A phenylalanine on a β-strand lay at the centre of the binding site on the target, an archaeal member of the universal stress protein family.

Target sequence: MTTSHKILVPFELPDADPVPPVIAELLDSIEVVVLGHYGLPEQTPPSTARDQFETGARAELETLARPFEDTTVSTTRLVFGRARDKTIDRVAVEEGCDVILTPGRVGAVERLFVPLRGEANFDRILSFVGELLTTNDASVTLFHADVESDRRPGEELLADATDRLVEAGVDADRIGRELAEGADASQSIVDIGAAYDLMILGETEPSLRDRILGAVPAQVTSDTDDPAFVVREPRRRGVVSQAICATTDLEEHR

Starting minibinder, 63 residues: MKILKYESDRYIIYYYINDYGDPVIIAYNKALDAPSRFDLDTEEEAEQRIKDTPGLRKIGELN

Here is the predicted structure of the unmutated complex.
């Protein structure tokens, strides 16, 4: 089965940091949606803000999107609003993005860190990781924090994940496995993951917190030095997205 | 779902309520040949923004 991934790359305007060049190269063959979010001031009428900021915001977003212009598929969206994380979630649903890139800095992509929890999107996480590993020589560490009641599943989970990547063509010597016991899973991910260049995370447990507090959990994906890919759970597509795609010239390349 | 369509010399505007119950304005800028989206908090805010946009007139509805 062919799995097609689409990645949402959000920027908070103005004065956003660009995506690290090595990340843009990593995504060369993957469909990307570039999102610029510009915060509206409280109580200021949006029409005034639009007239003063639209040209500048669009110019900045075009500059930020430039690393993706040479790929075969990219789409750019500019959104003015007050609820950044809500907008990110809505745009991801509307555009069919299954992965979100979080901000961060990295000079090379050599060591990937992939926490796994046997979650519903386990297959999607590994499909994405396998795709990322086809165009480079990076290594990957598959990680699971096993609680006492789950000891057997953790070892089997990591073995299954390893076999999945080998079947996808990843050399076994590029695949490490780490199992931790009794530890707070979120803290273990933060502590261990700090030694890696790039994390790939499922949204499940952090997703509950994200829906209460916004985007991904602060402990794992705060404004740290490292970027992360967050692999989303499947979503039901909205009728509104279909209606927007059916409207005329605004969505020429639907 | 109902999408309201407006037009001025500079813009084509679409206004609707999305599947989450949130008011959304899509503003296509004719000079830039590009759309922008406004995610607003309330229907009152969205309707006030439309009323406050100079030269904007309703030109249709989409189902």
């Amino acid at each position: 089965m062919t799995t097609s991934h689409k990645i949402l790359v959000p920027f908070e305007l103005p004065d956003a940091d660009p995506v690290p060049p090595v990340i843009a190269e990593l995504l060369d063959s993957i469909e990307v949606v570039v999102l610029g979010h510009y915060g509206l001031p409280e109580q200021t009428p949006p029409s005034t803000a639009r007239d003063q900021f639209e040209t500048g915001a669009r110019a900045e977003l075009e500059t930020l999107a430039r690393p993706f212009e040479d790929t075969t598929v990219s789409t750019t969206r500019l959104v003015f609003g007050r609820a950044r994380d809500k907008t990110i979630d809505r745009v991801a649903v509307e555009e069919g993005c299954d992965v979100i890139l979080t901000p961060g800095r990295v000079g090379a992509v050599e060591r990937l860190f992939v926490p796994l929890r046997g979650e519903a999107n386990f297959d999607r996480i590994l499909s994405f990781v396998g795709e990322l590993l086809t165009t480079n020589d990076a290594s990957v560490t598959l990680f699971h924090a096993d609680v006492e009641s789950d000891r057997r599943p953790g070892e089997e989970l990591l073995a299954d994940a390893t076999d999945r990547l080998v079947e996808a063509g990843v050399d076994a010597d590029r695949i490490g496995r780490e199992l931790a016991e009794g530890a707070d899973a979120s803290q273990s991910i933060v502590d261990i993951g700090a030694a890696y260049d790039l994390m790939i995370l499922g949204e499940t447990e952090p997703s509950l917190r994200d829906r209460i507090l916004g985007a991904v959990p602060a402990q794992v994906t705060s404004d740290t030095d490292d970027p992360a890919f967050v692999v989303r759970e499947p979503r039901r597509r909205g009728v509104v997205s279909q209606a927007i795609c059916a409207t005329t010239d605004l969505e020429e390349h639907r | 779902m109902k999408i309201l369509k407006y037009e001025s010399d500079r813009y084509i505007i679409y206004y609707y309520i999305n599947d989450y119950g949130d008011p959304v304005i899509i503003a296509y800028n004719k000079a830039l040949d590009a759309p922008s989206r406004f995610d607003l908090d309330t229907e009152e805010e969205a309707e006030q923004r439309i009323k406050d946009t100079p030269g904007l007139r309703k030109i249709g509805e989409l189902n």

That residue, Phe80, and nearby Leu78 paired through their backbones with the binder's fourth strand. Charged target helices flanked the pairing, with Arg50 and Glu54 on one side and Lys86, Arg90 and Glu94 on the other. All structures and outcomes described here were computed predictions, unverified by experiment.

## Mutant D39I

Predicted affinity fell sharply with D39I, compared with the starting design. Binder Asp39, on the fourth strand, had paired with target Phe80, rested against Val79 and hydrogen-bonded to Thr87. Isoleucine had no polar side chain to offer, and the mutant could not be placed reliably.

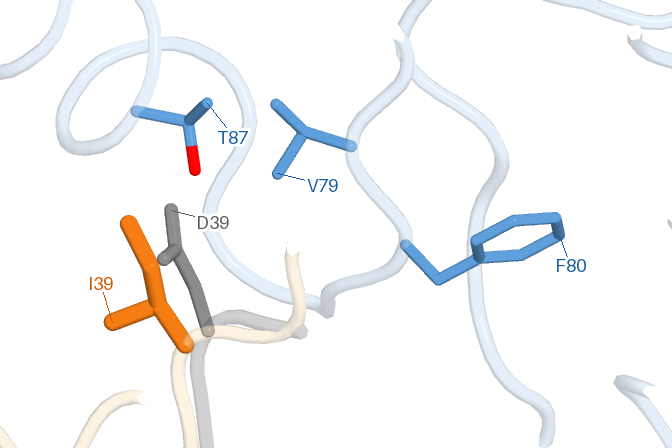
D39I laid onto the earlier pose, with the old side chain gray, the new one orange, and target Val79, Phe80 and Thr87 blue. Throughout, dashed lines are the polar contacts of just the one model drawn; the text follows the consensus of the predictions, so the two can differ.

## Mutant D39H

Introducing D39H was expected to make binding much weaker. No dependable pose emerged, suggesting that a ring capable of hydrogen bonding was not enough to replace aspartate beside target Thr87.

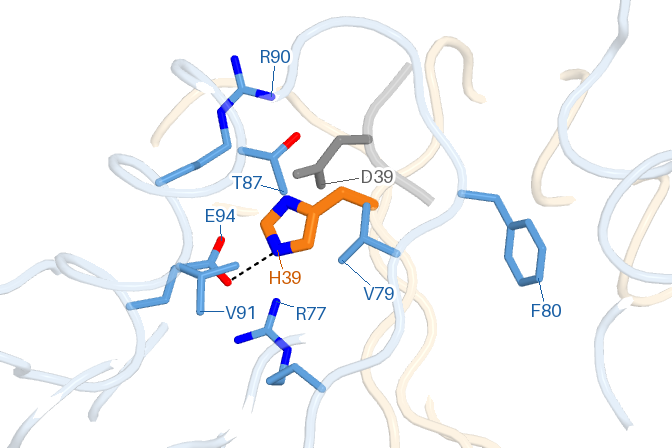
D39H with target Val79, Phe80, Thr87, Arg90 and Glu94.

## Mutant D19Y

D19Y behaved in the model as a far poorer binder. Asp19, in a binder loop, had lain against target Val240. The bulky ring may have suited that loop badly, but its placement was too uncertain to tell.

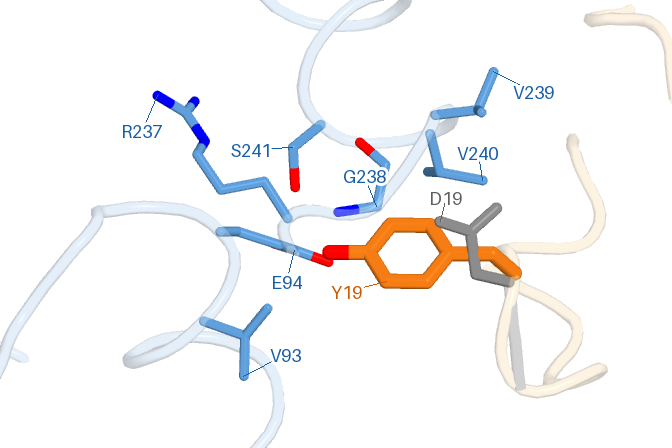
D19Y overlaid on the earlier pose, with target Val93, Glu94, Val239 and Val240.

## Mutant D52Y

Computed affinity declined with D52Y. Asp52, on the binder's helix, had only grazed target Ser47, and the mutant had no convincing pose. So marginal a contact did not explain the loss.

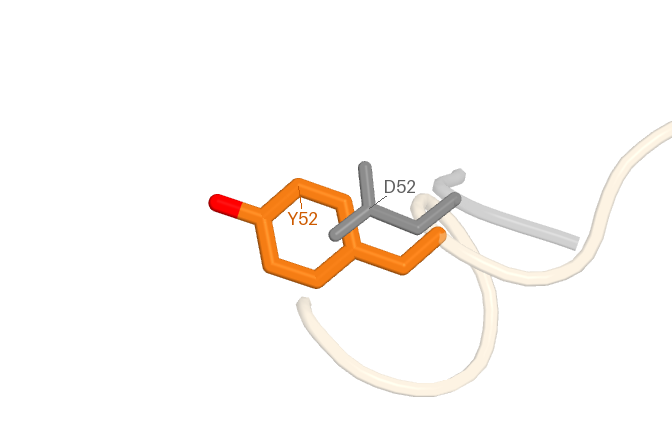
D52Y, with no target residue near enough to be drawn.

## Mutant Y16F

Y16F was predicted to weaken binding. Tyr16, on the binder's second strand, had leaned on target Ile244. Phenylalanine lacked only the hydroxyl, yet the complex became uncertain, for reasons the contacts did not reveal.

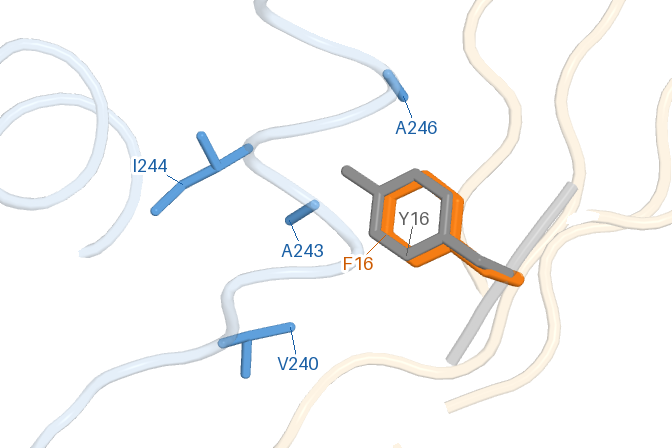
Y16F with target Val240, Ala243, Ile244 and Ala246.

## Mutant I3V/Y16F/D39S/L62H

Combining I3V, Y16F, D39S and L62H gave a much poorer predicted binder, with no reliable pose. Binder Ile3 had merely brushed target Thr247, and binder Leu62 had no lasting partner. Positions 16 and 39 had already proved sensitive, but no single mutation could be blamed.

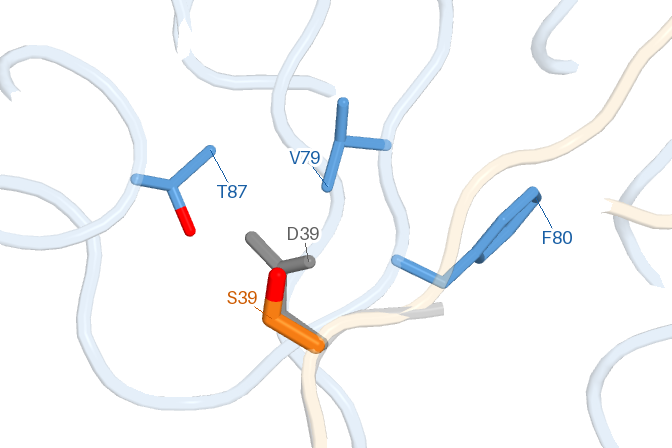
D39S superimposed on the earlier pose, with target Val79, Phe80 and Thr87.

## Mutant D39N

Modelled affinity dropped steeply with D39N, and the binding geometry was unresolved. Asparagine kept the shape of aspartate without its charge, so the carboxylate may have mattered for the bond to target Thr87 or for attraction to nearby arginines.

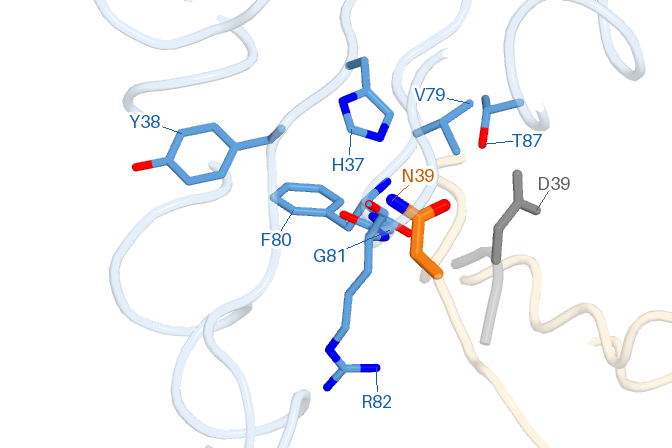
D39N laid onto the earlier pose, with target Val79, Phe80, Arg82 and Thr87.

## Mutant D39Y

Introducing D39Y was expected to make binding much tighter. Binder Tyr39 kept the backbone bond to target Phe80 and the contact with Val79. It gave up the hydrogen bond to Thr87, but lay across Thr87, Arg90, Val91 and Glu94 and hydrogen-bonded to Glu94. Among the replacements tried, tyrosine apparently alone had the surface and reach to repay the loss of aspartate. This mutant became the current lead.

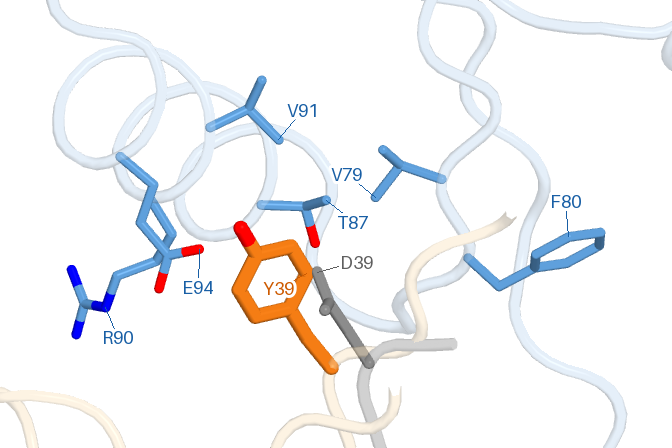
D39Y with target Val79, Phe80, Thr87, Arg90, Val91 and Glu94.

## Mutant R37T

R37T was modelled as roughly equivalent to the current lead. On the binder's fourth strand, Arg37 had formed salt bridges with target Glu94 and Glu95 while sitting near the like-charged Arg77. Threonine kept the backbone pairing and hydrogen-bonded to Arg77, perhaps offsetting the lost bridges. The mutation was not adopted here.

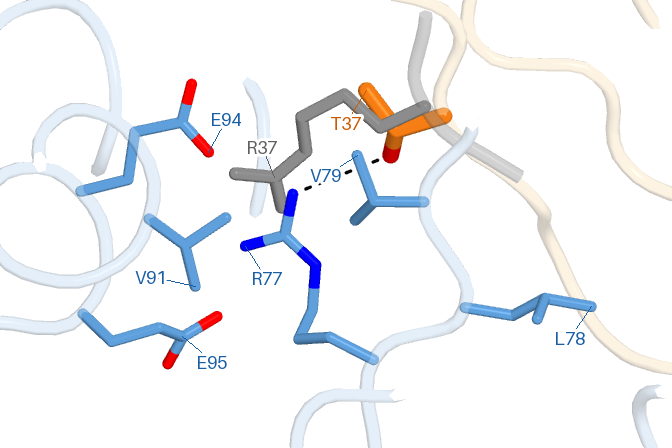
R37T with target Arg77, Leu78, Val79, Glu94 and Glu95.

## Mutant Y20D/I26Q/N29D/P35I

Predicted affinity was severely compromised by Y20D, I26Q, N29D and P35I together. The binder took a different pose, in which its Ile35 paired with target Phe80 and its Gln26 skimmed Arg50. Position 20 lost its hold on target Arg90 and Val93, while position 29 exchanged a hydrogen bond to Glu54 for proximity to the like-charged Glu94. The individual effects could not be separated.

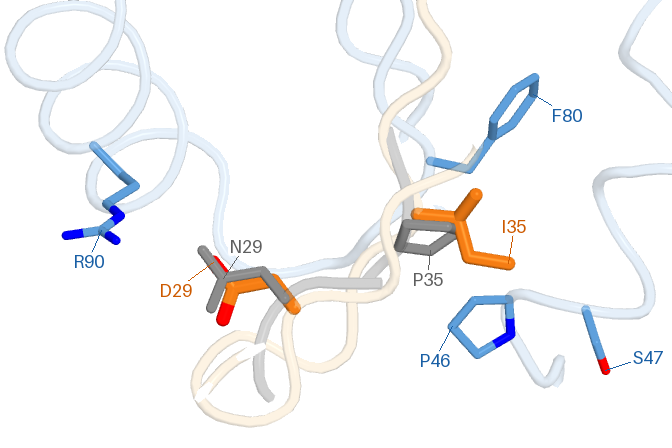
P35I and N29D, with the old binder laid onto the new pose, beside target Pro46, Ser47, Phe80 and Arg90.

## Mutant Y16F/A27N/R37T/T53N

Adding Y16F, A27N, R37T and T53N was predicted to tighten binding. Binder Thr37 again hydrogen-bonded to target Arg77, and Asn27, on the binder's third strand, came lightly against target Arg50 and Glu54. However, position 16 lost contact with target Val240 and Ile244, and loop position 53 lost its hydrogen bond to Arg50.

These contacts did not readily explain the gain. Alone, R37T had been neutral and Y16F harmful in the starting design, and neither asparagine was tested separately. All four mutations passed into the current lead.

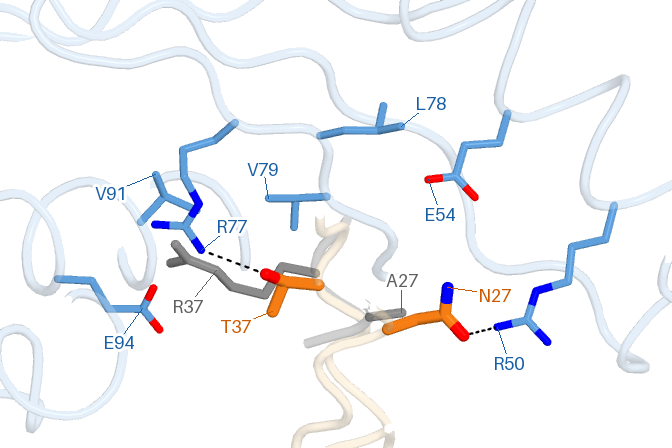
R37T and A27N with target Arg50, Glu54, Arg77, Leu78 and Glu94.

## Mutant Y14D

Y14D gave a predicted binder on a par with the current lead and was not retained. Tyr14, on the binder's second strand, had rested on target Thr247, whereas aspartate scarcely reached Ile244. The aromatic contact therefore seemed dispensable.

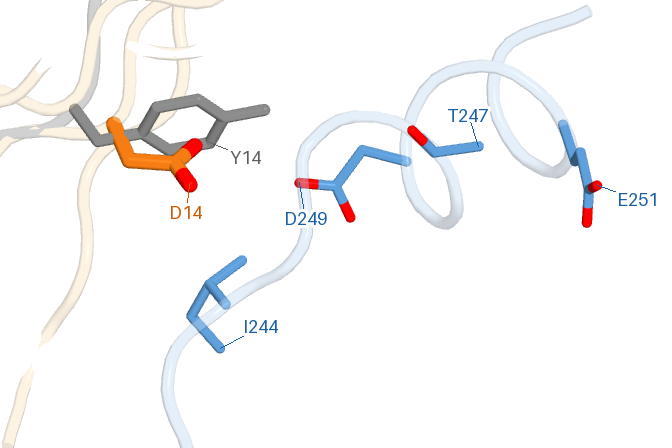
Y14D with target Ile244, Thr247, Asp249 and Glu251.

## Mutant R10T/Y11S/I13E/D41Q

Computed affinity was far lower with R10T, Y11S, I13E and D41Q, and the pose shifted. The shorter side chains at binder positions 10 and 11 surrendered contacts with target Ser47, Arg50 and Asp51, while position 41 lost its salt bridge to Arg82. Position 13 had no persistent target contact before or after. The losses plausibly acted together.

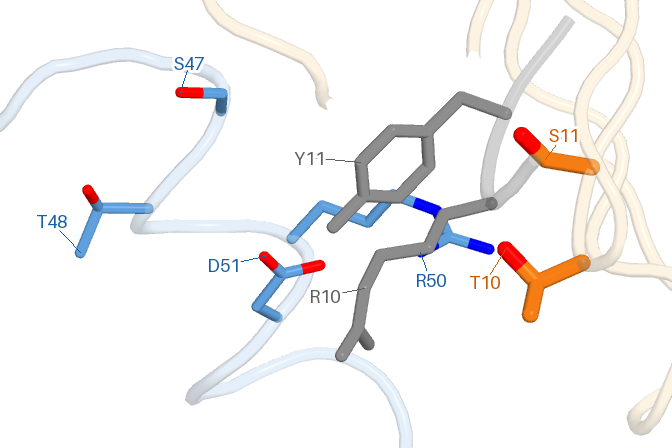
Y11S and R10T with target Ser47, Thr48, Arg50 and Asp51.

## Mutant Y20Q/N29K/D41Y/E45V

Together, Y20Q, N29K, D41Y and E45V were expected to weaken binding greatly. Binder Asp41 and Glu45 had formed salt bridges with target Arg82, which neither replacement could make. Binder Tyr20 had met target Arg90, and binder Asn29 had hydrogen-bonded to target Asp51 and Glu54. Without a trustworthy pose, the share of each mutation remained unknown.

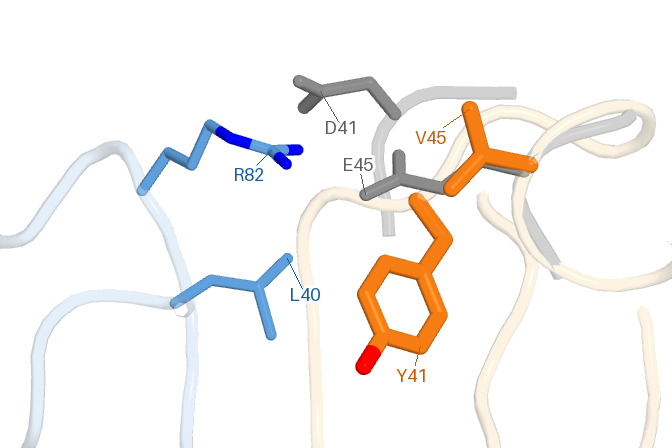
D41Y and E45V overlaid on the earlier pose, with target Leu40 and Arg82.

## Mutant R49F

R49F behaved in the model as an improved binder. Arg49, on the binder's helix, had touched target Leu40 and bonded to the backbone of Pro41, but sat near the positive Arg82. Phenylalanine instead settled against target Pro46, Ser47 and Arg50.

The pose shifted, bringing binder Phe38 onto target Arg50 and binder Leu40 and Glu45 onto target Pro46. Added packing and relief of repulsion probably outweighed the loss of bonds from binder Arg10 and Tyr11 to target Asp51. R49F joined the current lead.

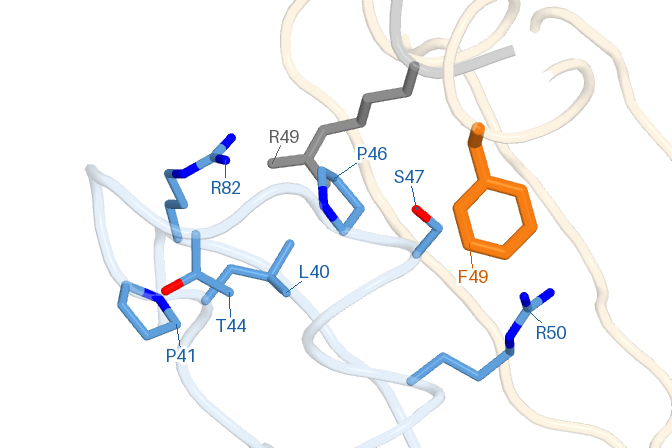
R49F with target Leu40, Pro41, Pro46, Ser47, Arg50 and Arg82.

## Mutant D22E

Modelled affinity was essentially unaltered by D22E, which was not kept. From the binder's third strand, glutamate preserved the salt bridges to target Lys86 and Arg90 and added packing against Lys86. This basic patch seemed to accept an acid of either length.

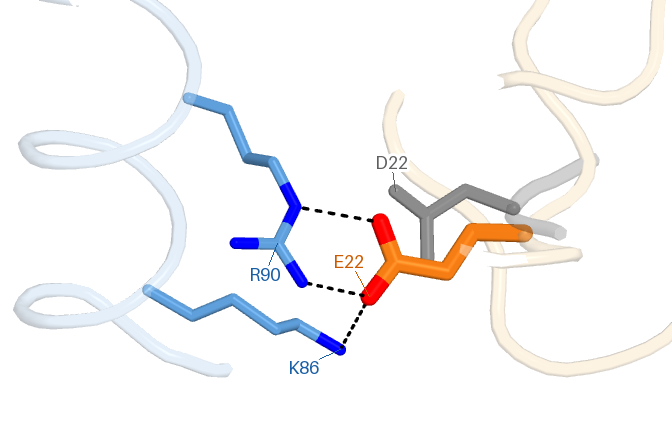
D22E with target Lys86 and Arg90.

## Mutant F38R

F38R was predicted to make binding far weaker. Phe38, on the binder's fourth strand, had nestled among target Pro46, Arg50 and Phe80, whereas arginine found no stable partner. The binder shifted, and its Tyr39 lost the backbone bond to Phe80. Replacing a nonpolar ring with a positive charge beside Arg50 likely unsettled the strand pairing.

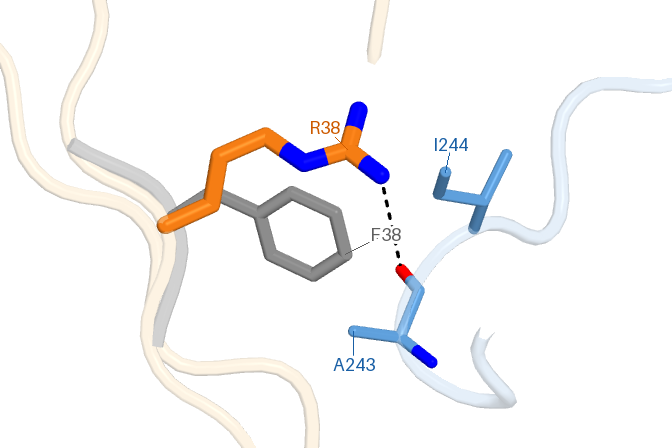
F38R, with the old binder laid onto the new pose, beside target Ala243 and Ile244.

## Mutant D22E/I26Q/L32D/D41K

The mutant carrying D22E, I26Q, L32D and D41K was modelled as a much poorer binder and could not be positioned with confidence. Binder loop residue Leu32 had covered target Glu54, Thr55 and Arg58, while binder Ile26 lacked a regular partner. D22E alone had been neutral. An acid near target Glu54 and a lysine facing Arg82 could each have been repelled, although neither was tested alone.

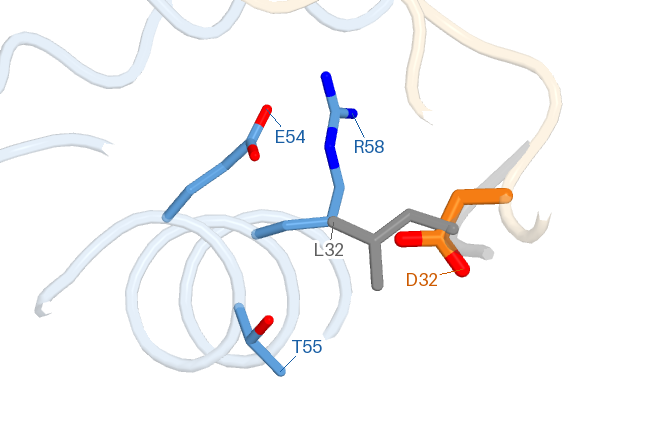
L32D superimposed on the earlier pose, with target Glu54, Thr55 and Arg58.

## The final design and the target's preferences

The best design overall was the R49F mutant, which also carried D39Y, Y16F, A27N, R37T and T53N. It was predicted to bind far better than the start, through a confidently modelled interface.

Final sequence: MKILKYESDRYIIYYFINDYGDPVIINYNKALDAPSTFYLDTEEEAEQFIKDNPGLRKIGELN

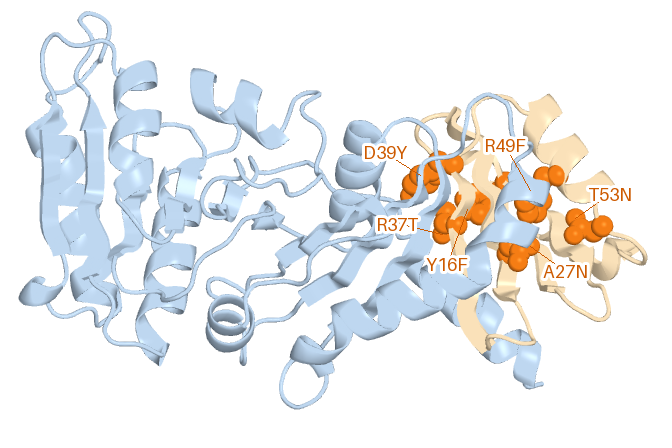
The final complex, with the target pale blue, the binder pale orange and side chains that differ from the start as orange spheres.

The predictions favored a binder strand paired with target Leu78 and Phe80, supported by aromatic side chains: tyrosine at position 39 reaching to Glu94, and phenylalanines at 38 and 49 against Pro46 and Arg50. Around this core, the favored designs kept acids at 41 and 45 for target Arg82, either acid at 22 for Lys86 and Arg90, and binder Tyr11, Asn29 and Leu32 along the helix bearing target Arg50 and Glu54. Apart from position 22, these outer residues were tested only in combinations. Position 37 accepted arginine or threonine, and position 14 tyrosine or aspartate.

The predictions disfavored isoleucine, histidine or asparagine at 39, arginine at 38, tyrosine at 19 or 52, and combinations that stripped away the polar contacts surrounding the paired strand.